Interviewer: The target is a DUF1877 domain-containing protein from Gordonia, possibly a single domain of it: MGIRYYAYPVPGDRIDDAHRDPGLFLGADPLGDAWGLVPVSVETENGETVASDCVFALDAKPRPTMLYLDKAFRVFQDIFSGRDDDSGPRESYTLVEGMPSVSYGQDYSFTPWVRVLDTTDTAAIARDLMLVPLVADDHPALARGITWKAEDINNFLRTAAQFMSDRAAAGDGVVYTIR

The starting nanobody, numbered sequentially along its chain, is: QVQLVESGGGSVQAGGSLRLSCAASGNTNILNVFGWFRQAPGKEREGVAALRTGIGWTYYADSVKGRFTVSLDNAKNTVYLQMNSLKPEDTALYYCAANSSMLFRYLLREDFYKYWGQGTQVTVSA

Predicted complex (target, then binder):
């Protein structure tokens, strides 16, 4: 069992709709959206076999626009909080903040984390992500909890920065969920 | 619709303490930042302290750092401003404010806040 991060665009004129019902903008199966493509081996005309460098999509063309950070959102929570240099949280922290909760009652229940970012939040976060330095191999956050290679975290960072930049350029907001 | 109601104002001597309360009601689930502002007679309203929900990040004007503490009671939807070591220059009408935006950078700016209370008077005598 793993808790993972998924984010989707919200048209800038639909932000109020997203606040009332975020489900209008979240995919019905976010994990399925995120894992849609399986990398396939392809042969070049020279006979070489190379792995495709593609995003995962399941049975979909065209694929939905989304950001998938897997379990790596926990590393970004750590880095963006500013804990290691006492700088306080940066604006990008808002993109990855949160954790699902268990509701009290007679039985356990699971409540996913869901947050809507308006267009102003989205633009500010997009700008901030472009200023985040690449993570060095020895960064303390890489060893807390799930072990990640710096290369993988930096690929997630680039993907997040591109997604948010595209949303800001489109005048969009974002809805994200951690579940 | 969100309503904010301040309480806890009053008169104290310099060096004293007061705790202000701001009770939020209505659609409070959308509120992500809370701020305290004050307006002294003949002066512009200024930001004093702010709190962003979630990790509980707080920010303070330089004039009150170390003396004032903002906090939130989620169960009661109530924001507090603990004011210690009060000075005559702290005399003002104090306002509670809130917004749904998630940004950290603008927490003491008046134009960042959408919802406002009516204010509670704090008077500090020499």
């Amino acid at each position: 069992m793993g808790i993972r991060y998924y984010a989707y665009p919200v048209p800038g004129d639909r932000i109020d709709d997203a606040h009332r019902d975020p489900g209008l903008f979240l995919g019905a199966d976010p994990l399925g959206d995120a894992w849609g493509l399986v990398p396939v081996s392809v042969e070049t005309e020279n006979g070489e076999t190379v792995a495709s460098d593609c995003v995962f999509a399941l049975d979909a063309k065209p694929r939905p626009t989304m950001l998938y950070l897997d379990k790596a959102f926990r590393v970004f929570q750590d880095i963006f909080s500013g804990r290691d240099d006492d700088s306080g949280p940066r604006e990008s922290y808002t993109l990855v903040e949160g954790m699902p909760s268990v509701s009290y009652g007679q039985d356990y229940s699971f409540t996913p984390w869901v947050r809507v970012l308006d267009t102003t939040d989205t633009a500010a976060i997009a700008r901030d992500l472009m200023l985040v330095p690449l993570v060095a191999d020895d960064h303390p956050a890489l060893a807390r909890g799930i072990t990640w290679k710096a290369e993988d975290i930096n690929n997630f960072l680039r993907t997040a920065a591109q997604f948010m930049s595209d949303r800001a350029a489109a005048g969009d907001g974002v809805v994200y969920t951690i579940r | 619709q969100v309503q904010l109601v301040e309480s806890g104002g009053g008169s104290v001597q310099a060096g004293g303490s007061l705790r202000l309360s701001c009770a939020a009601s209505g659609n409070t689930n959308i509120l992500n930042v809370f701020g305290w502002f004050r307006q002294a007679p003949g002066k512009e309203r200024e930001g004093v302290a702010a709190l962003r929900t979630g990790i509980g990040w707080t920010y303070y004007a330089d004039s009150v750092k170390g003396r004032f503490t903002v906090s939130l009671d989620n169960a009661k939807n109530t924001v507090y401003l603990q004011m210690n070591s009060l000075k005559p220059e702290d005399t003002a009408l104090y306002y509670c404010a809130a917004n749904s935006s998630m940004l950290f950078r603008y927490l003491l700016r008046e134009d960042f806040y959408k919802y406002w209370g009516q204010g509670t008077q704090v008077t500090v005598s020499a």

Designer: All structures and binding effects here are predictions, with no binder made or tested.

Interviewer: What does Leu103Arg + Arg105Gly do in the binder's CDR3?

Designer: It is disfavored by the calculation. In the parent sequence, Leu103 lies against the target's Glu91, Asp121 and Ala124, while Arg105 rests on Glu91 and hydrogen-bonds to it through the backbone. The candidate has no reliable binding pose. Arginine may fit leucine's space poorly, and glycine may loosen the loop.

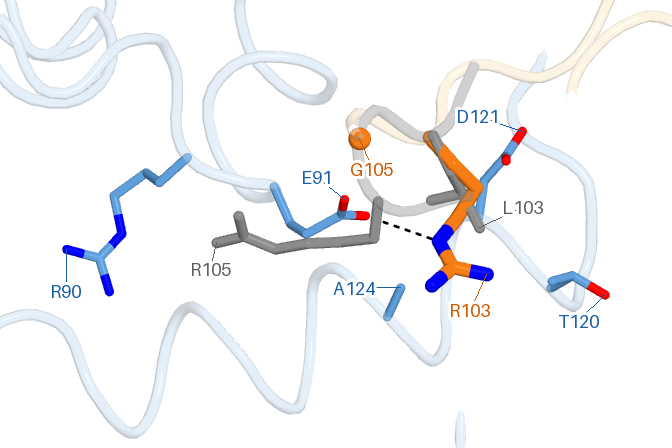
Leu103Arg + Arg105Gly near target Glu91, Asp121 and Ala124, with old side chains gray, new ones orange and target residues blue. These views use one predicted model apiece and draw its polar contacts as dashes; the description keeps to bonds found in a majority of the models.

Interviewer: And Phe104His + Arg105Gly?

Designer: That pair is expected to reduce affinity. The binder's Phe104 covers target Pro89, Glu91 and Tyr93, with a backbone hydrogen bond to Glu91. The new contacts are uncertain, but smaller, more polar histidine plausibly suits proline and tyrosine rings less well. Glycine again removes a side chain from Glu91.

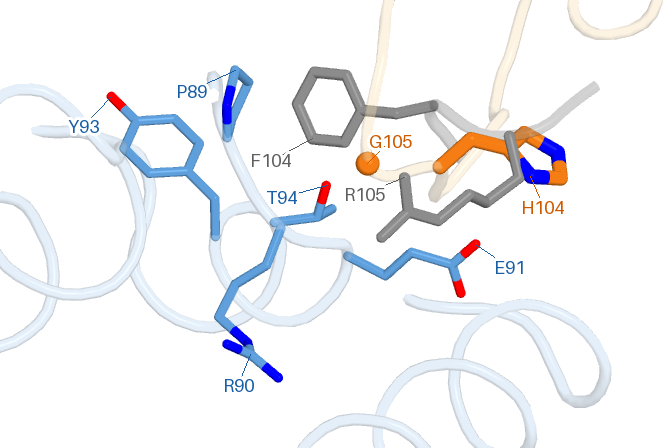
Phe104His + Arg105Gly beside target Pro89, Glu91 and Tyr93.

Interviewer: What about Gly54Asn + Trp57Asp + Leu103Phe?

Designer: Binding is predicted to diminish, and the candidate cannot be placed reliably. In the parent's CDR2, Gly54 grazes target Glu97 and Trp57 lies over Gly88 and Pro89. Aspartate trades that broad ring for a negative charge near an acidic surface, while phenylalanine may crowd position 103.

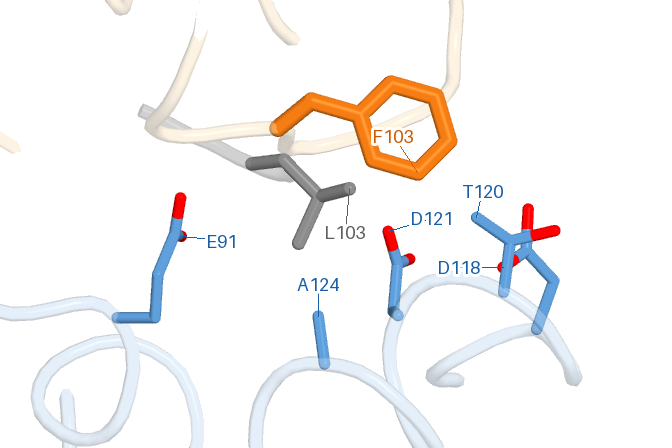
Leu103Phe, overlaid on the parent's pose, near target Glu91, Asp121 and Ala124.

Interviewer: How does Gly54Ala + Leu103Arg fare?

Designer: The calculation disfavors it and leaves its docking unclear. Arginine at binder position 103 might seem a natural partner for target Glu91 and Asp121, yet neither candidate carrying it benefits. Leucine's compact shape may matter more, though alanine could also strain CDR2.

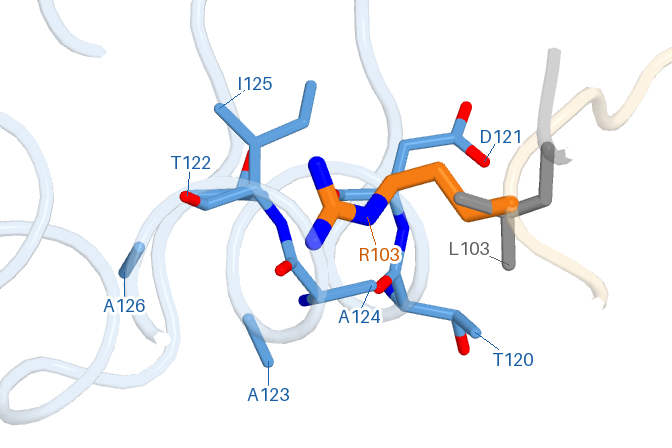
Leu103Arg, overlaid on the parent's pose, near target Asp121 and Ala124.

Interviewer: What happens with Ile55Phe + Phe104Ser?

Designer: Affinity is expected to fall. The binder's Ile55 and Phe104 both lean on target Pro89 and Tyr93, so these swaps reshape the same nonpolar contact from either side. No dependable pose emerges. Serine probably leaves a gap that a ring in CDR2 cannot fill.

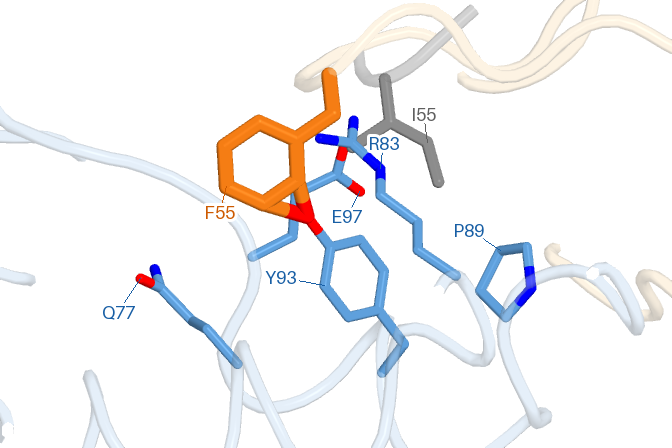
Ile55Phe near target Pro89, Tyr93 and Glu97.

Interviewer: And Val33Ala + Trp57Tyr?

Designer: Predicted binding is about unchanged, so the parent sequence stays. Position 33, in CDR1, has no persistent target contact either way. Tyr57 gives up tryptophan's contacts with Gly88 and Pro89, and Ile55 also leaves Pro89. Meanwhile the binder's Ile55, Met102 and Leu103 gain contacts with target Glu97, Leu117 and Thr120, respectively, which may compensate.

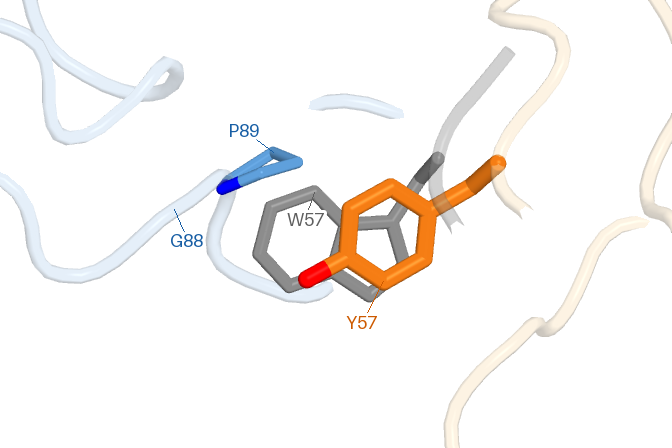
Trp57Tyr beside target Gly88 and Pro89.

Interviewer: What does Arg52Asp + Ile55Tyr do?

Designer: It is predicted to diminish binding. Arg52, in CDR2, hydrogen-bonds to target Thr94 and forms a salt bridge with Glu97, although it also sits near the like charge of Arg115. Aspartate could suit Arg115, but would repel Glu97, and tyrosine adds bulk beside Pro89 and Tyr93. The resulting pose is uncertain.

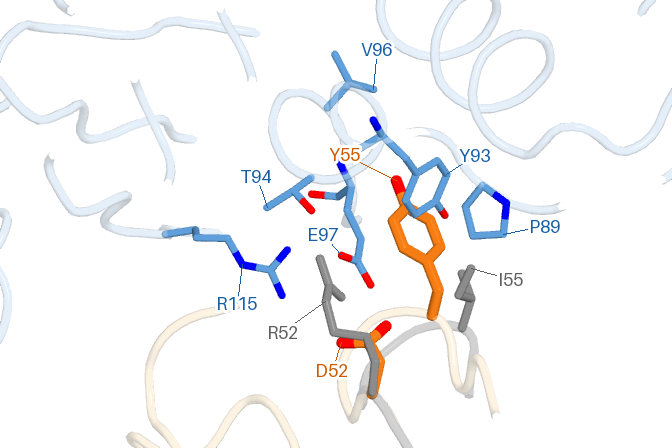
Arg52Asp + Ile55Tyr, overlaid on the parent's pose, near target Tyr93, Glu97 and Arg115.

Interviewer: Suppose the pair is Arg52Asp + Phe104Arg?

Designer: This is disfavored by the calculation, with no trustworthy placement. The same charge reversal would forfeit the salt bridge to target Glu97. Arginine also puts a charge where phenylalanine meets Pro89 and Tyr93, a likely cost even with Glu91 nearby.

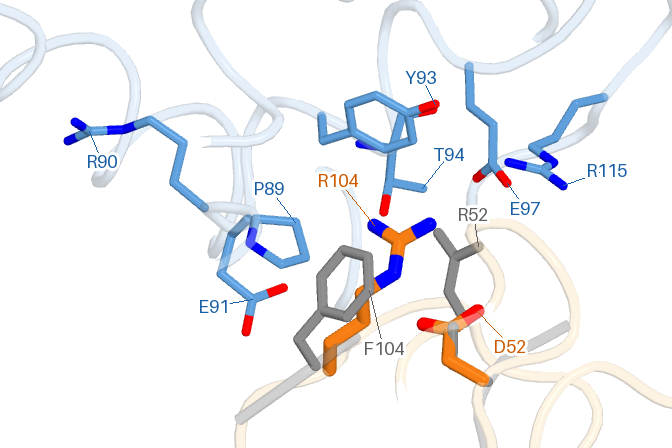
Arg52Asp + Phe104Arg, overlaid on the parent's pose, near target Pro89, Tyr93 and Glu97.

Interviewer: How about Trp57Gln + Phe104His?

Designer: The expected affinity drops. Both original rings touch target Pro89, and both replacements are smaller and more polar. The candidate's arrangement is unresolved, but I infer that it covers the proline less well.

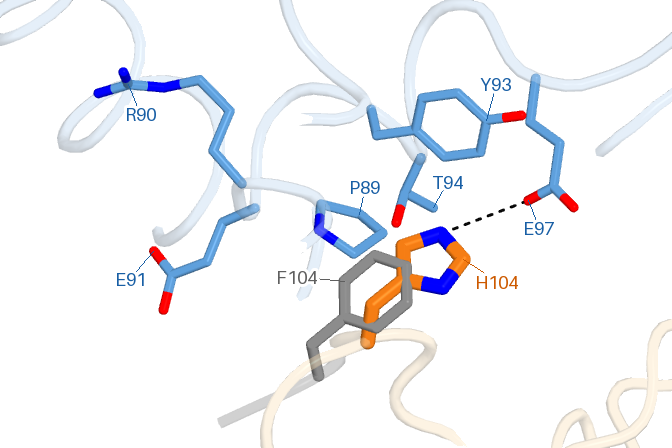
Phe104His near target Pro89, Glu91 and Tyr93.

Interviewer: And Gly54Ser + Leu103Val?

Designer: The calculation disfavors these swaps and finds no convincing pose. Valine remains nonpolar but is shorter, so it may not span target Glu91, Asp121 and Ala124 as leucine does. Serine adds a side chain near Glu97, and the two effects cannot be separated.

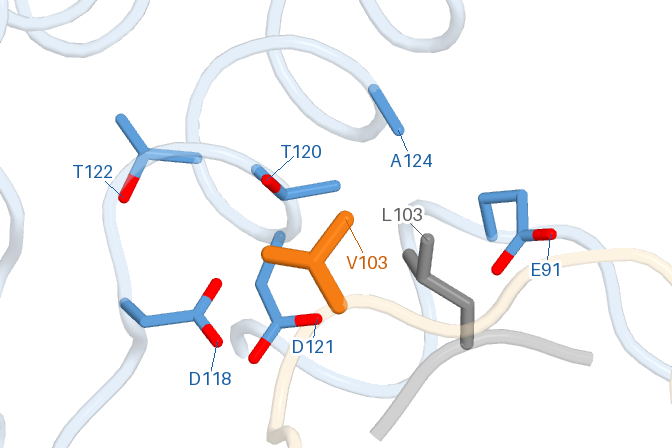
Leu103Val, overlaid on the parent's pose, near target Glu91, Asp121 and Ala124.

Interviewer: What comes of Ser100His + Met102Leu in CDR3?

Designer: It is predicted to boost binding and becomes the parent sequence. Ser100 has no lasting contact, whereas His100 just reaches target Asp118. Like methionine, Leu102 sits against Thr94 and Arg115 and keeps a backbone hydrogen bond to Thr94, but it loses the Asp121 contacts in this model. The contacts hardly explain the gain, though leucine's lower flexibility might help.

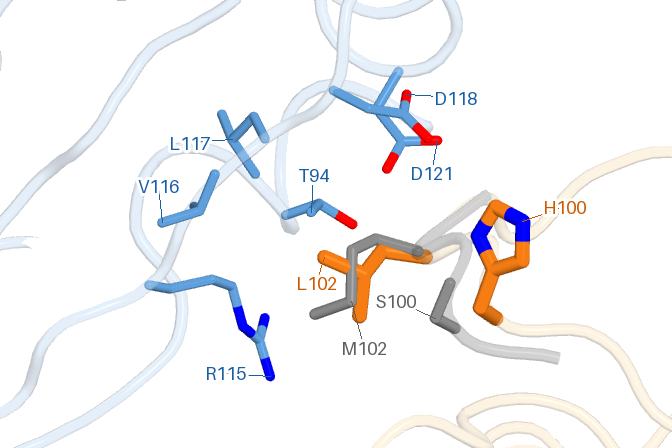
Ser100His + Met102Leu near target Thr94, Arg115, Asp118 and Asp121.

Interviewer: From there, what about Arg52Leu + Trp57Asn + Phe104His?

Designer: Affinity is expected to drop sharply, and no credible pose remains. Leucine cannot reproduce Arg52's bonds to target Thr94 and Glu97, while the other swaps shrink the aromatic cover over Pro89. Those losses probably add up.

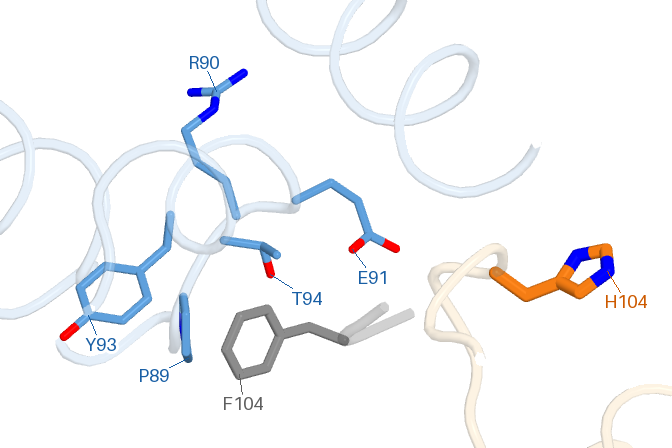
Phe104His, overlaid on the parent's pose, near target Pro89, Glu91 and Tyr93.

Interviewer: And Phe104Ile + Arg105Tyr?

Designer: The calculation strongly disfavors it, leaving the contacts undetermined. Isoleucine is nonpolar but lacks a flat face for target Pro89 and Tyr93, and tyrosine removes a positive charge beside Glu91. Either might unsettle the backbone bonds these positions make to Glu91.

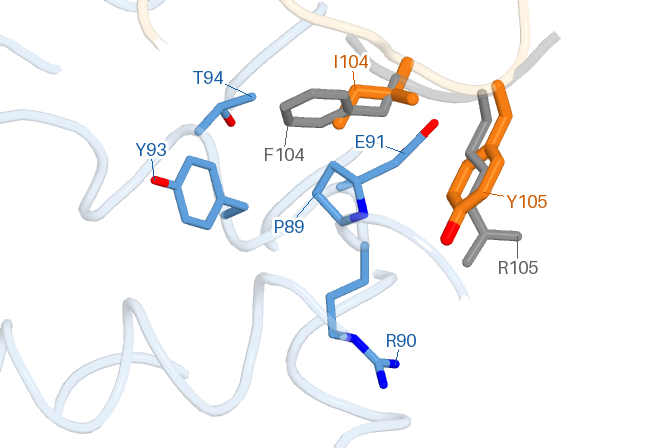
Phe104Ile + Arg105Tyr beside target Pro89, Glu91 and Tyr93.

Interviewer: What does Tyr59Pro + Arg105Lys + Arg109Glu do?

Designer: It is expected to enhance affinity, and all three swaps carry forward. Lys105 retains arginine's contacts with target Glu91 and adds a hydrogen bond to the backbone of Pro89, a plausible source of the gain. Binder positions 59, in CDR2, and 109, in CDR3, make no sustained target contact before or after, but could contribute through loop shape or charge.

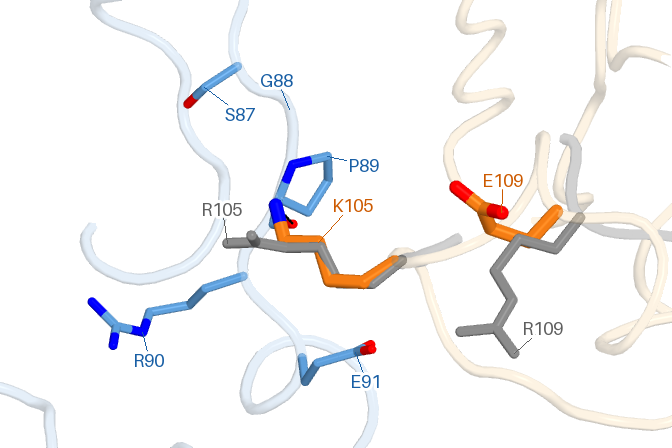
Arg105Lys + Arg109Glu, with target Ser87, Pro89 and Glu91.

Interviewer: How does Asn29Phe + Leu102Met fare?

Designer: Binding is predicted to diminish. Position 29, in CDR1, stays clear of the target. In the current parent, Leu102 makes backbone hydrogen bonds to target Thr94 and Asp121. Methionine still touches Thr94 and Arg115 but lacks the Asp121 bond, which may contribute.

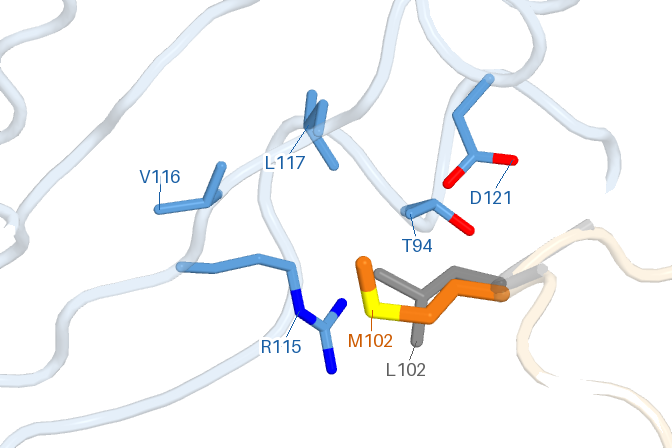
Leu102Met near target Thr94, Arg115 and Asp121.

Interviewer: And His100Ser + Tyr106Arg?

Designer: This candidate is strongly favored by the calculation and becomes the parent sequence. Serine gives up the hydrogen bond that His100 now makes to target Asp118. Arg106 brushes Glu91, where tyrosine had no regular contact, and Lys105 gains a hydrogen bond to the backbone of target Ser87. However, Ile55 loses a backbone bond to Glu97, and Phe104 no longer presses against Glu91. Extra positive charge near Glu91 may help, but these mixed changes do not fully explain so large a gain.

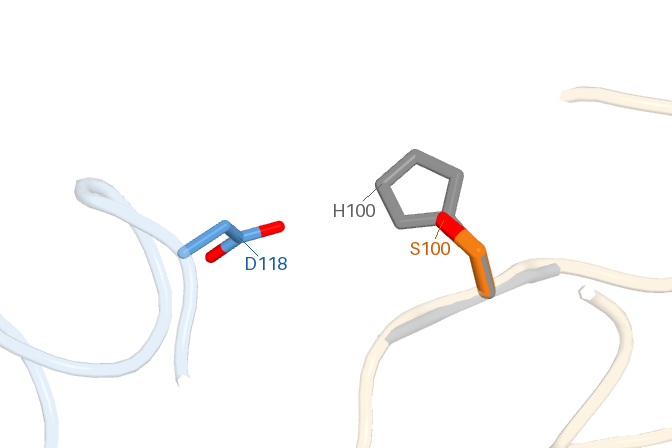
His100Ser beside target Asp118.

Interviewer: What about Pro59Tyr + Leu102Met?

Designer: Restoring those starting residues is expected to reduce affinity greatly. The contacts offer little explanation: position 59 remains off the target, Met102 keeps leucine's contacts with Thr94, Arg115 and Asp121, and Phe104 even regains side contact with Glu91. Both candidates that restore methionine fare worse, which hints at a preference for leucine, though each carries another swap.

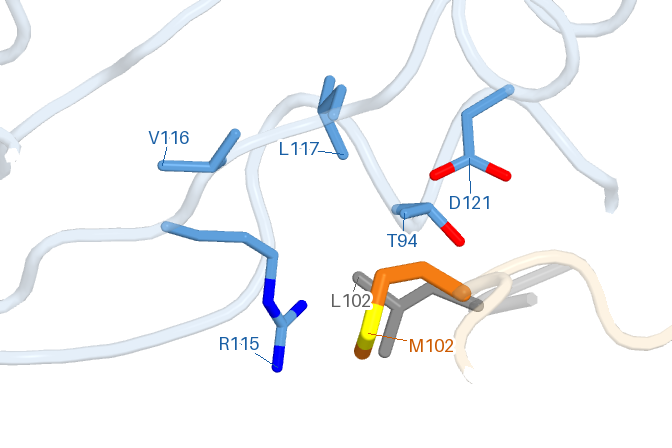
Leu102Met beside target Thr94, Arg115 and Asp121.

Interviewer: And Ile55Pro + Lys105Ser?

Designer: The prediction is for greatly diminished binding. Pro55 keeps target Tyr93 but loses Pro89. Ser105 retains the backbone bond to Glu91 and adds another hydrogen bond there, yet loses lysine's snug contact with it and the bonds to the Ser87 and Pro89 backbone. The binder's Trp57 also leaves Ser87, while Phe104 regains contact with Glu91. A looser hold on the target's Ser87–Pro89 loop is the likely cost.

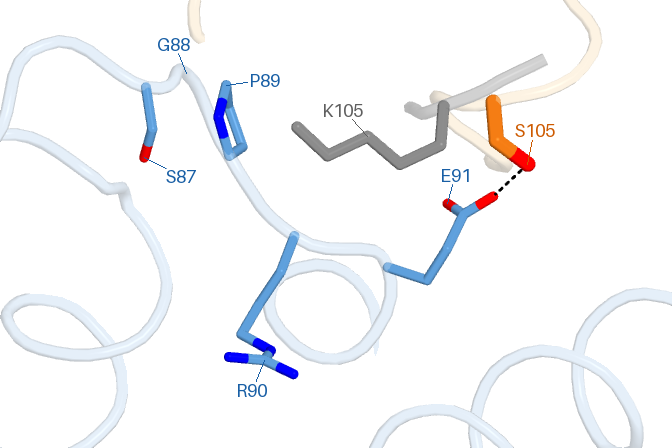
Lys105Ser beside target Ser87, Pro89 and Glu91.

Interviewer: Which design comes out best overall?

Designer: The one carrying Tyr59Pro + Met102Leu + Arg105Lys + Tyr106Arg + Arg109Glu, with position 100 back to serine. It is strongly favored over the start, and its interface is modelled with confidence: QVQLVESGGGSVQAGGSLRLSCAASGNTNILNVFGWFRQAPGKEREGVAALRTGIGWTPYADSVKGRFTVSLDNAKNTVYLQMNSLKPEDTALYYCAANSSLLFKRLLEEDFYKYWGQGTQVTVSA

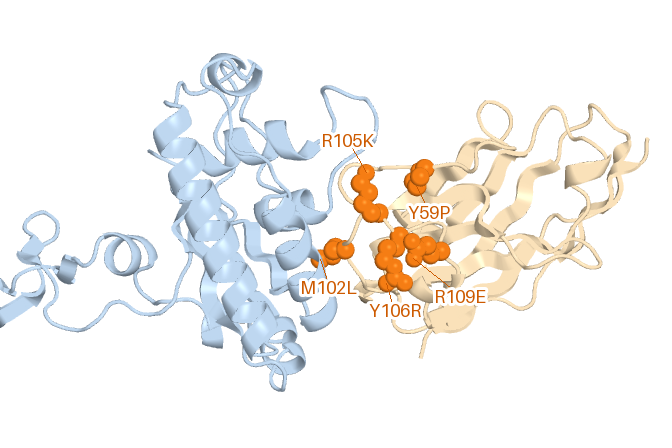
The final complex, with the target pale blue, the binder pale orange and side chains differing from the start as orange spheres.

Interviewer: So what does this target want from a binder?

Designer: The predictions favor nonpolar cover over target Pro89 and Tyr93, supplied by branched Ile55 and aromatic Phe104, with Trp57 along Ser87 to Pro89. Tyrosine at 57 is tolerated in one pairing. They favor leucine at 102 against Thr94 and Arg115, and at 103 against Glu91, Asp121 and Ala124.

Around those contacts, they favor Arg52 for Thr94 and Glu97, Ser101 for a hydrogen bond to Asp121, and long, positive Lys105 for the Ser87 and Pro89 backbone. Arg106 near Glu91 may help too. The CDR3 backbone at 102, 104 and 105 also bonds to the target, so loop shape probably matters.

They disfavor candidates that remove the positive charge at 52 or 105, replace Phe104 or Leu103, add a side chain at 54, or put smaller polar residues at 57. Every candidate combines swaps, so each preference at a single position remains an inference.